# Reading the interface of a minibinder against a SnoaL-like protein

The target is a SnoaL-like domain-containing protein from Actinomycetes.

Target sequence: MPRSPRDVLAAYHRAILALSADDLADLYAPDGVHEFPFLTPGRPDRYRGREEIRAGYRASWGARTPVRLQEIHDVAVFDGADPEIVVGLWRATARFAPDAAPITLSGLLILRVRDGLVVHAYDYLDFLGAFHASGRLPDLLGFLGAPAGGSG

Starting binder: MTRREVVDRRIEALREVAAGPDDPSGRAARSLLYFIYLELGMGFDEDNPQVLSMFERRLDEFERAAAARRR

In silico complex, binder last:
Amino acid sequence: MPRSPRDVLAAYHRAILALSADDLADLYAPDGVHEFPFLTPGRPDRYRGREEIRAGYRASWGARTPVRLQEIHDVAVFDGADPEIVVGLWRATARFAPDAAPITLSGLLILRVRDGLVVHAYDYLDFLGAFHASGRLPDLLGFLGAPAGGSG
Amino acid sequence: MTRREVVDRRIEALREVAAGPDDPSGRAARSLLYFIYLELGMGFDEDNPQVLSMFERRLDEFERAAAARRR
Repeated sequence: MPRSPRDVLAAYHRAILALSADDLADLYAPDGVHEFPFLTPGRPDRYRGREEIRAGYRASWGARTPVRLQEIHDVAVFDGADPEIVVGLWRATARFAPDAAPITLSGLLILRVRDGLVVHAYDYLDFLGAFHASGRLPDLLGFLGAPAGGSG
Repeated sequence: MTRREVVDRRIEALREVAAGPDDPSGRAARSLLYFIYLELGMGFDEDNPQVLSMFERRLDEFERAAAARRR
């Protein structure tokens, strides 16, 4: 029997907790899409296909970024009227450097699951909350608000 | 070396300073490194030229300040 959408969501969180780009990418259909609907300068708006997803998360979770997740869970899970859809309202605790205090991350993940594989993910990460909790919100706002020319 | 590879090597040098003594350069290095880690971990893409430009400006500032301290 193919994995249910809720089983796929649980496997998704296991892959995130392990920071395994391979485990995450293998949850997707070969042509599956991972979309970031809230456009943030500096990030792509989506990864198209399992292998692009693998490469993108290898870049984010590689040895250069010693991020560690201590825990992740869903505070709520909703089934869609469409049986392919599951929605997870998740919370996590992460450290972004070995000696840094942990910060709380939050987000909303919408998965469309077909034949036990993700065909489309909508990934809504609370960027402002993360940068605020880390004390780095002014730095993020400086990047997002940087003028196009030097005269501004 | 590509522009990205140059930035990566400068971040590696920053890591070495951050691992060193708890002096002004070491503290500044740890602070900048934490921010770079946060941004990369949140999915900022080094293939984006704007991201590289941001890293380069911050590395330039750090390296200039560190050079001034050695005088």

All structures and binding changes here are computed predictions, and none has been checked by measurement.

## 1. Y37S and F44M

What happens when the binder gives up two rings, through Y37S in helix 2 and F44M in the following loop? Predicted binding is reduced, and the starting design remains the incumbent, the best so far.

Binder Tyr37 originally lies against target Arg64, Thr65 and Pro66, while binder Phe44 meets target Phe127 and Phe143. The variant cannot be placed reliably, so lost aromatic packing is only a plausible explanation.

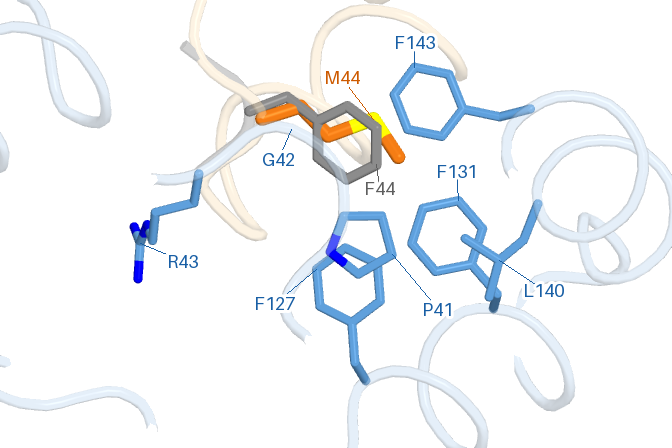
F44M near target Phe127, Phe131 and Phe143, with the old side chain gray, the new one orange and target residues blue. Each close-up shows one of several predicted models, with close polar atoms joined by dashes; the discussion ignores those that don't recur across predictions.

## 2. L40F and M54L

How does the binder fare with L40F in helix 2 and M54L in helix 3? Computed binding goes down, and both mutations are dropped.

In the incumbent, Leu40 only grazes target Ser60, Arg64 and Thr65, and Met54 rests on target Phe143. Both replacements remain hydrophobic, and without a dependable model of the new complex the cause stays open.

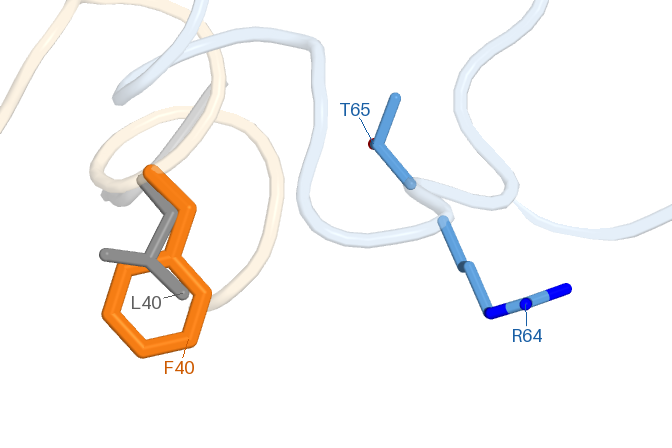
L40F beside target Arg64 and Thr65.

## 3. M42L and M54Y

What about replacing two methionines, with M42L in helix 2 and M54Y in helix 3? Predicted affinity is much higher, and this variant becomes the incumbent.

Binder Leu42 keeps methionine's place among target Phe96, Leu125, Phe127, Ala130 and Phe131, and adds a backbone hydrogen bond to target Arg43. Binder Tyr54 covers target Gly142 as well as Phe143. Nearby, binder Phe44 gains contact with target Thr40, Gly42 and Arg43, although binder Asp8 loses its salt bridge to target Arg64.

Leucine may fill the hydrophobic patch with less flexibility to surrender, and tyrosine offers a broader face, but their contributions cannot be separated.

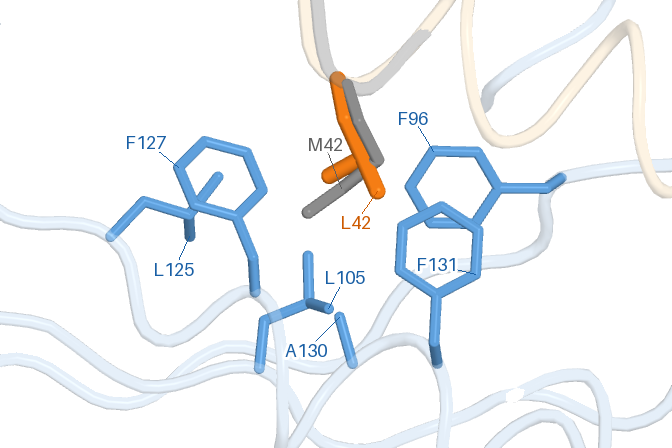
M42L among target Phe96, Leu125, Phe127 and Phe131.

## 4. L32E and Y34H

What comes of making helix 2 more polar with L32E and Y34H? Computed binding goes down sharply, so the incumbent stands.

Binder Glu32 forms a salt bridge with target Arg136, which leucine only brushes. Binder His34 keeps tyrosine's contacts with target Phe96 and Ala100 but loses Ala97, Ser134 and Arg136, and binder Leu38 comes away from target Phe131 and Arg136. The helix may be seated less well despite the new charge pair, and either mutation could be responsible.

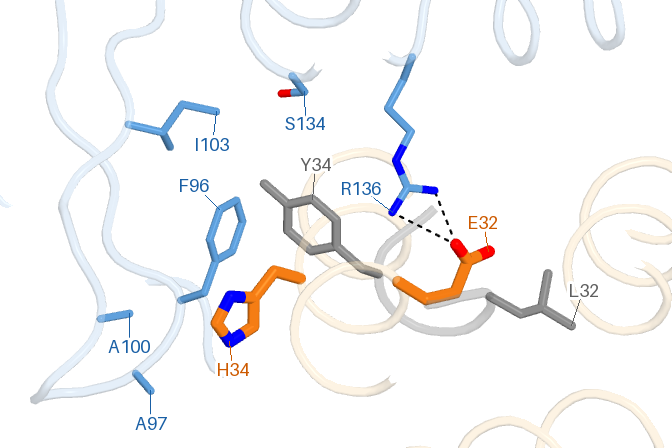
Y34H and L32E with target Phe96, Ala100, Ser134 and Arg136.

## 5. F35V and E39F

Suppose a phenylalanine moves one turn along helix 2, through F35V and E39F: what follows? Predicted binding is greatly improved, and both mutations join the incumbent.

Binder Glu39 packs only against target Phe131, whereas Phe39 also reaches Leu140 and Phe143. At binder position 35, valine gives up target Phe131, keeps Asp139 and picks up Arg136. Binder Tyr54 also gains a hydrogen bond to the backbone of target Asp139.

A ring probably suits this nonpolar surface better than a carboxylate, which is costly to remove from water, though Val35 may share the credit.

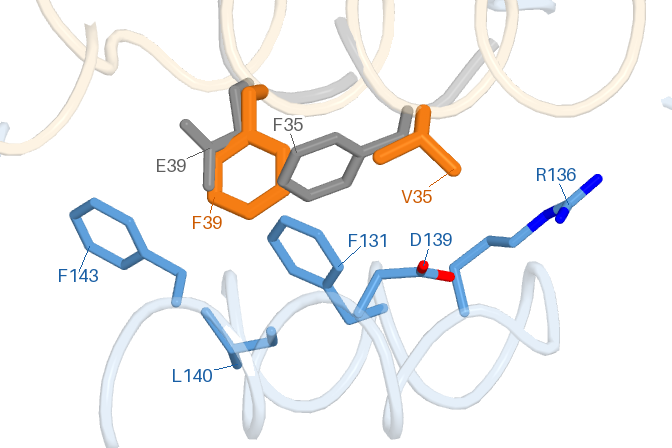
F35V and E39F facing target Phe131, Arg136, Asp139, Leu140 and Phe143.

## 6. D8Y and F44G

Which way do D8Y in helix 1 and F44G in the loop take the design? Predicted affinity is lower, and neither is kept.

Binder Tyr8 leans on target Arg64, replacing a salt bridge that the incumbent has regained. Binder Gly44 has no side chain to take over the ring's contacts, which span the target's loop around Gly42 and its Phe127, Phe131 and Phe143. That vacancy, perhaps with a floppier loop, is a likely cost.

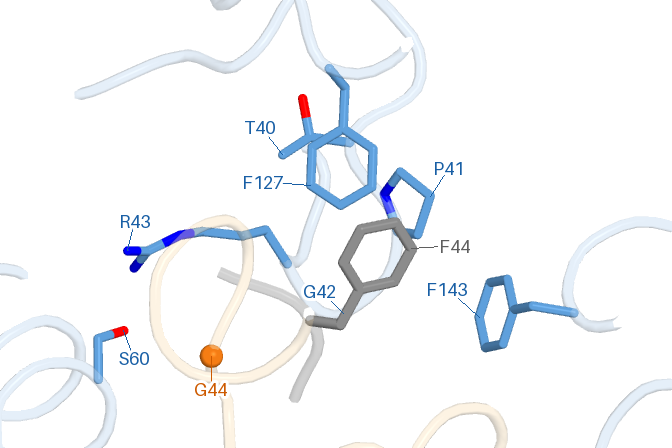
F44G near target Thr40, Gly42, Arg43, Phe127 and Phe143.

## 7. G41I and Q50L

What does extra hydrophobic surface do, with G41I in helix 2 and Q50L in helix 3? Predicted binding is essentially unchanged, and the incumbent stays.

Binder Gly41 hardly meets the target, while Ile41 reaches its Leu19, Trp61, Val67 and Phe96. Binder Leu50 touches target Phe143, as glutamine does. Losses elsewhere, including binder Leu40 against target Thr65, may offset the gain, so added contact need not mean a better design.

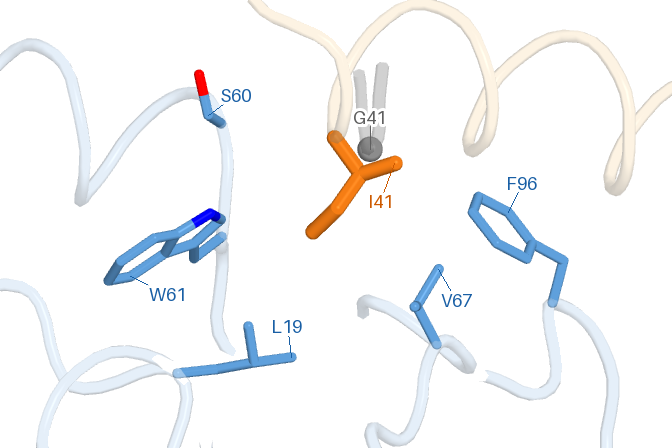
G41I with target Leu19, Trp61, Val67 and Phe96.

## 8. F39Y and V51D

How about F39Y in helix 2 together with V51D in helix 3? The variant scores far below the incumbent in predicted binding and is set aside.

Binder Phe39 normally sits among target Phe131, Leu140 and Phe143, and binder Val51 against target Gly42 and Phe143. Burying a hydroxyl or a charge there could be costly, but the modelled arrangement is too uncertain to show whether either happens.

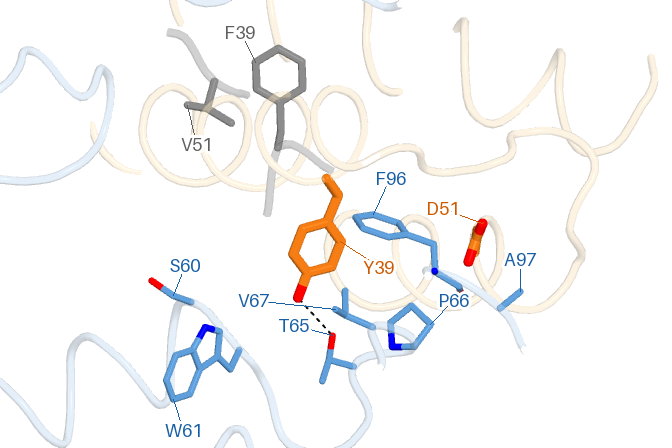
F39Y and V51D, shown with target Trp61, Thr65, Pro66, Val67 and Phe96.

## 9. F39S and F44I

Where do F39S in helix 2 and F44I in the loop leave the binder? The pair is predicted to impair binding and is not carried forward.

Binder Ser39 retains target Phe143 but loses Phe131 and Leu140. Binder Ile44 still meets the target's phenylalanines, yet trades its Thr40, Gly42 and Arg43 for Pro41. The backbone hydrogen bond from binder Asp45 to target Gly42 also disappears. The smaller side chains seem unable to span the surface the rings cover.

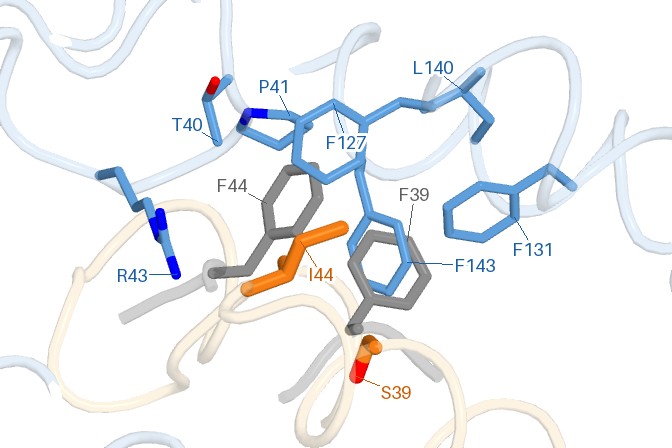
F44I and F39S among target Pro41, Phe127, Phe131, Leu140 and Phe143.

## 10. R15E and S31D

What is the effect of two new acids, R15E in helix 1 and S31D in helix 2? Computed binding holds about level, leaving the incumbent in place.

Binder Arg15 hydrogen-bonds to the backbone of target Arg64 while bringing like charges close, and Glu15 makes a salt bridge instead. Binder Asp31 turns serine's hydrogen bond with target Arg136 into another salt bridge. Such pairs may earn little because water competes for the charges.

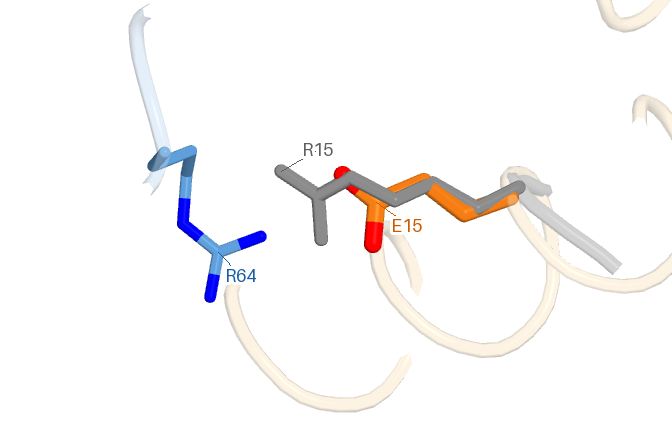
R15E beside target Arg64.

## 11. Y34D and Q50R

And if Y34D puts an acid in helix 2 while Q50R puts a base in helix 3? Predicted affinity is about the same, and neither is adopted.

Binder Asp34 exchanges tyrosine's broad packing for a salt bridge with target Arg136. Binder Arg50 keeps target Phe143, adds Pro41 and hydrogen-bonds to the backbone of Leu144. These gains may compensate for the ring. Tyr34 is evidently replaceable here, which cautions against blaming variant 4 on its loss alone.

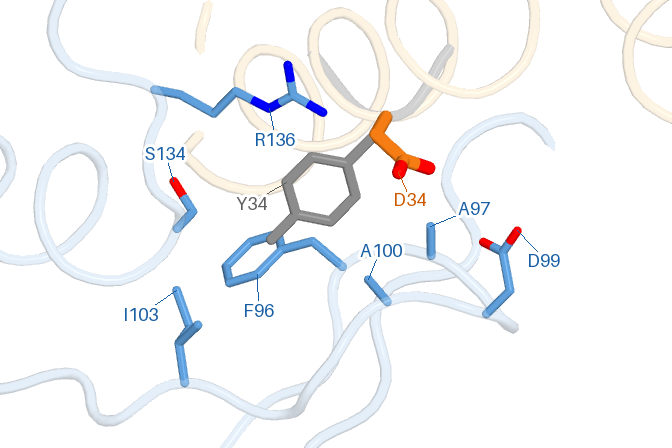
Y34D near target Phe96, Ala97, Ala100, Ser134 and Arg136.

## 12. N48D and Q50R

How does Q50R do when paired with the loop mutation N48D? Predicted binding is again about unchanged, and the incumbent is retained.

Binder Asp48 rests on target Gly42 just as asparagine does, and binder Arg50 adds target Pro41 to the existing Phe143 contact. The longer reach brings no evident benefit.

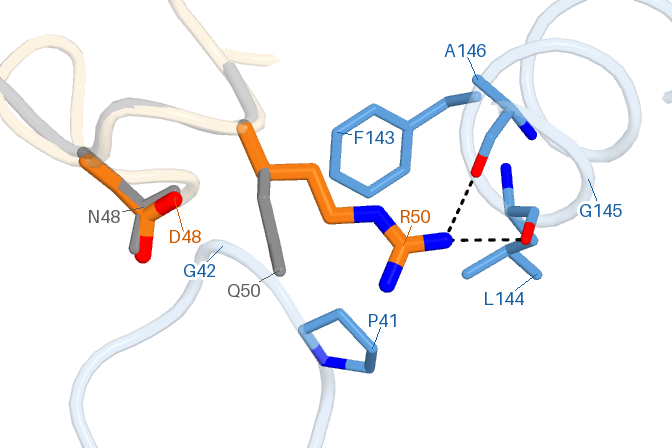
Q50R and N48D with target Pro41, Gly42 and Phe143.

## 13. L42H and Y54M

What results from L42H in helix 2, with Y54M restoring methionine in helix 3? Computed binding goes down, so the incumbent keeps Leu42 and Tyr54.

Binder His42 retains leucine's contacts and also touches target Phe127, but a polar ring may be poorly suited to those hydrophobic neighbours. Binder Met54 holds target Phe143 while losing Gly142 and the hydrogen bond to the backbone of Asp139. Either mutation could account for the decline.

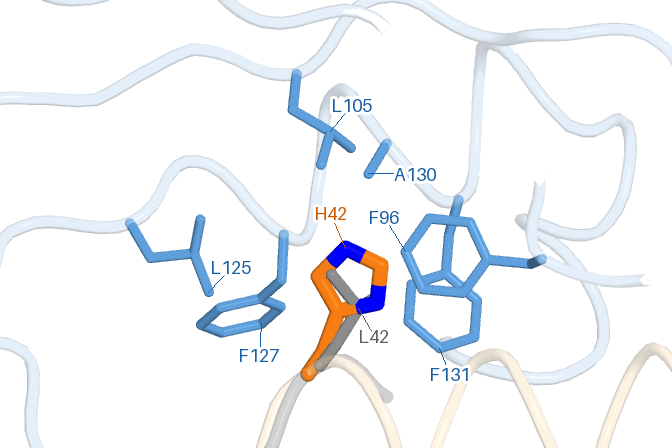
L42H among target Phe96, Leu125, Phe127 and Phe131.

## 14. R15P and D45F

What do R15P in helix 1 and D45F in the loop bring? Predicted affinity is far lower, and both are discarded.

In the incumbent, Arg15 hydrogen-bonds to the backbone of target Arg64, and Asp45 pairs backbone to backbone with target Gly42. Proline lacks the amide hydrogen a helix relies on, and phenylalanine might reshape the loop. No trustworthy placement emerges to test either idea.

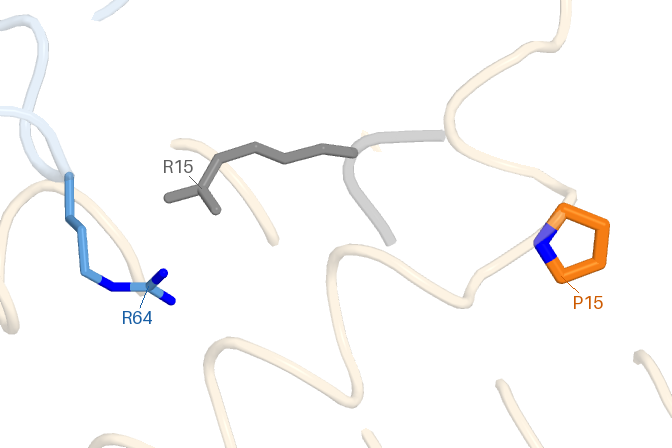
R15P near target Arg64, with the variant laid onto the earlier design's pose.

## 15. D8E and L38A

How does the design respond to D8E in helix 1 and L38A in helix 2? Predicted binding is reduced, and the incumbent carries on.

Binder Glu8 makes no lasting contact in place of aspartate's salt bridge to target Arg64. Binder Ala38 keeps target Phe96 but falls short of Phe131 and Arg136, and binder Tyr34 slips off target Phe96 and Ala100. Leucine's bulk may both fill space and support its neighbour, though its effect is not isolated.

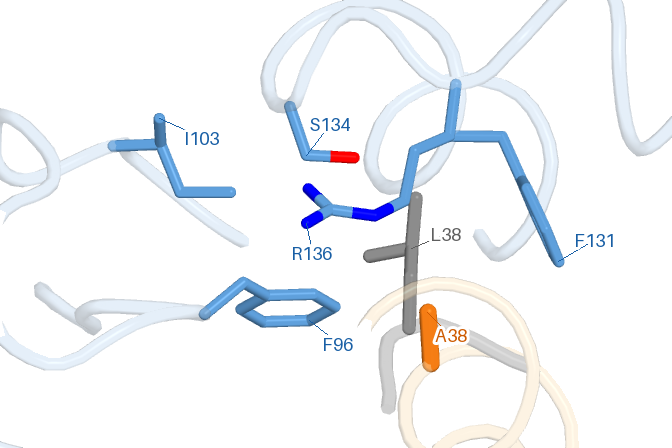
L38A facing target Phe96, Phe131 and Arg136.

## 16. S31N and Q50R

What if Q50R comes with S31N in helix 2? Computed binding scarcely moves, and the incumbent is unchanged.

Binder Asn31 loses serine's hydrogen bond and only skims target Arg136. Binder Arg50 extends beyond target Phe143 to Pro41 and Leu144, with hydrogen bonds to the target backbone. The effects may cancel, or both positions may simply be tolerant.

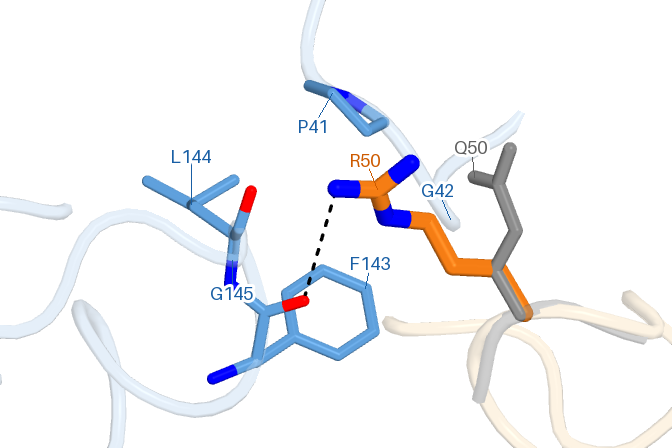
Q50R beside target Pro41, Phe143 and Leu144.

## 17. F39V and N48H

Where does a variant with F39V in helix 2 and N48H in the loop land? It scores far below the incumbent in predicted affinity and is not kept.

Binder Val39 touches target Phe131 but no longer Leu140 or Phe143. Binder Phe44 also loses target Phe131, and binder Leu42 its hydrogen bond to target Arg43. Binder His48 keeps its contact with target Gly42 and adds a hydrogen bond, so the missing ring is the likelier cause.

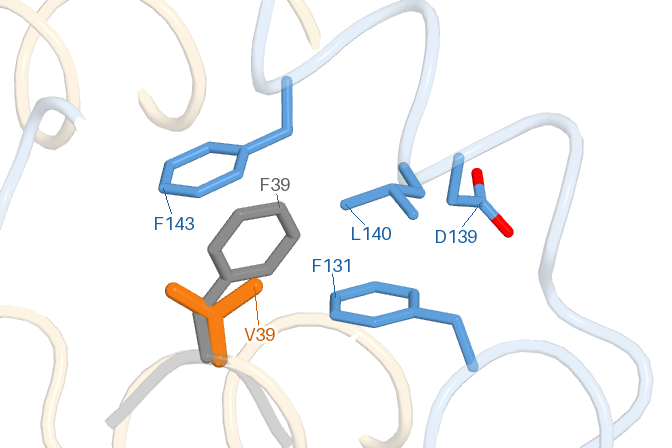
F39V with target Phe131, Leu140 and Phe143.

## What this target wants from a binder

The best design overall is variant 5, which carries F35V, E39F, M42L and M54Y. Its predicted binding is far better than the starting design's, and its interface is modelled with confidence.

Final binder: MTRREVVDRRIEALREVAAGPDDPSGRAARSLLYVIYLFLGLGFDEDNPQVLSYFERRLDEFERAAAARRR

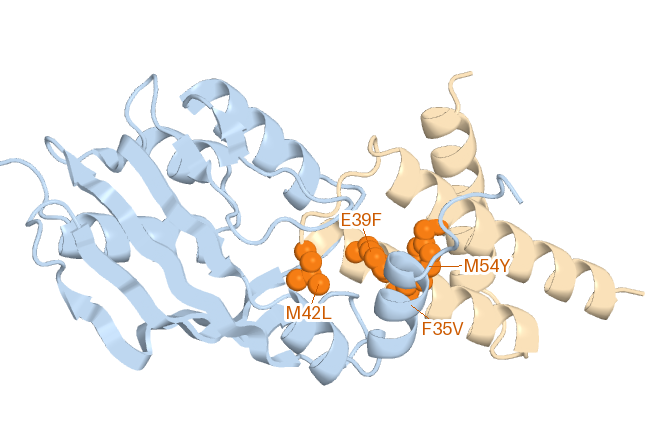
The final complex, with the target pale blue, the binder pale orange and side chains that differ from the start as orange spheres.

The predictions favor a hydrophobic face on helix 2 and the following loop, set against target Phe96, Phe127, Phe131, Leu140 and Phe143. On the binder, that means leucines at 38 and 42, phenylalanines at 39 and 44, and the smaller valine at 35 alongside Phe39. In helix 3, Val51 and Tyr54 cover target Phe143, with the tyrosine also hydrogen-bonding to the target backbone. Because the mutations come in pairs, these individual preferences are inferences.

Binder positions 31 and 50 appear more permissive. New salt bridges to target Arg64 or Arg136 bring no clear predicted gain, and neither does added bulk at binder position 41. The predictions favor avoiding smaller side chains at binder positions 38, 39 and 44, polar groups at 39, 42 and 51, and proline within helix 1.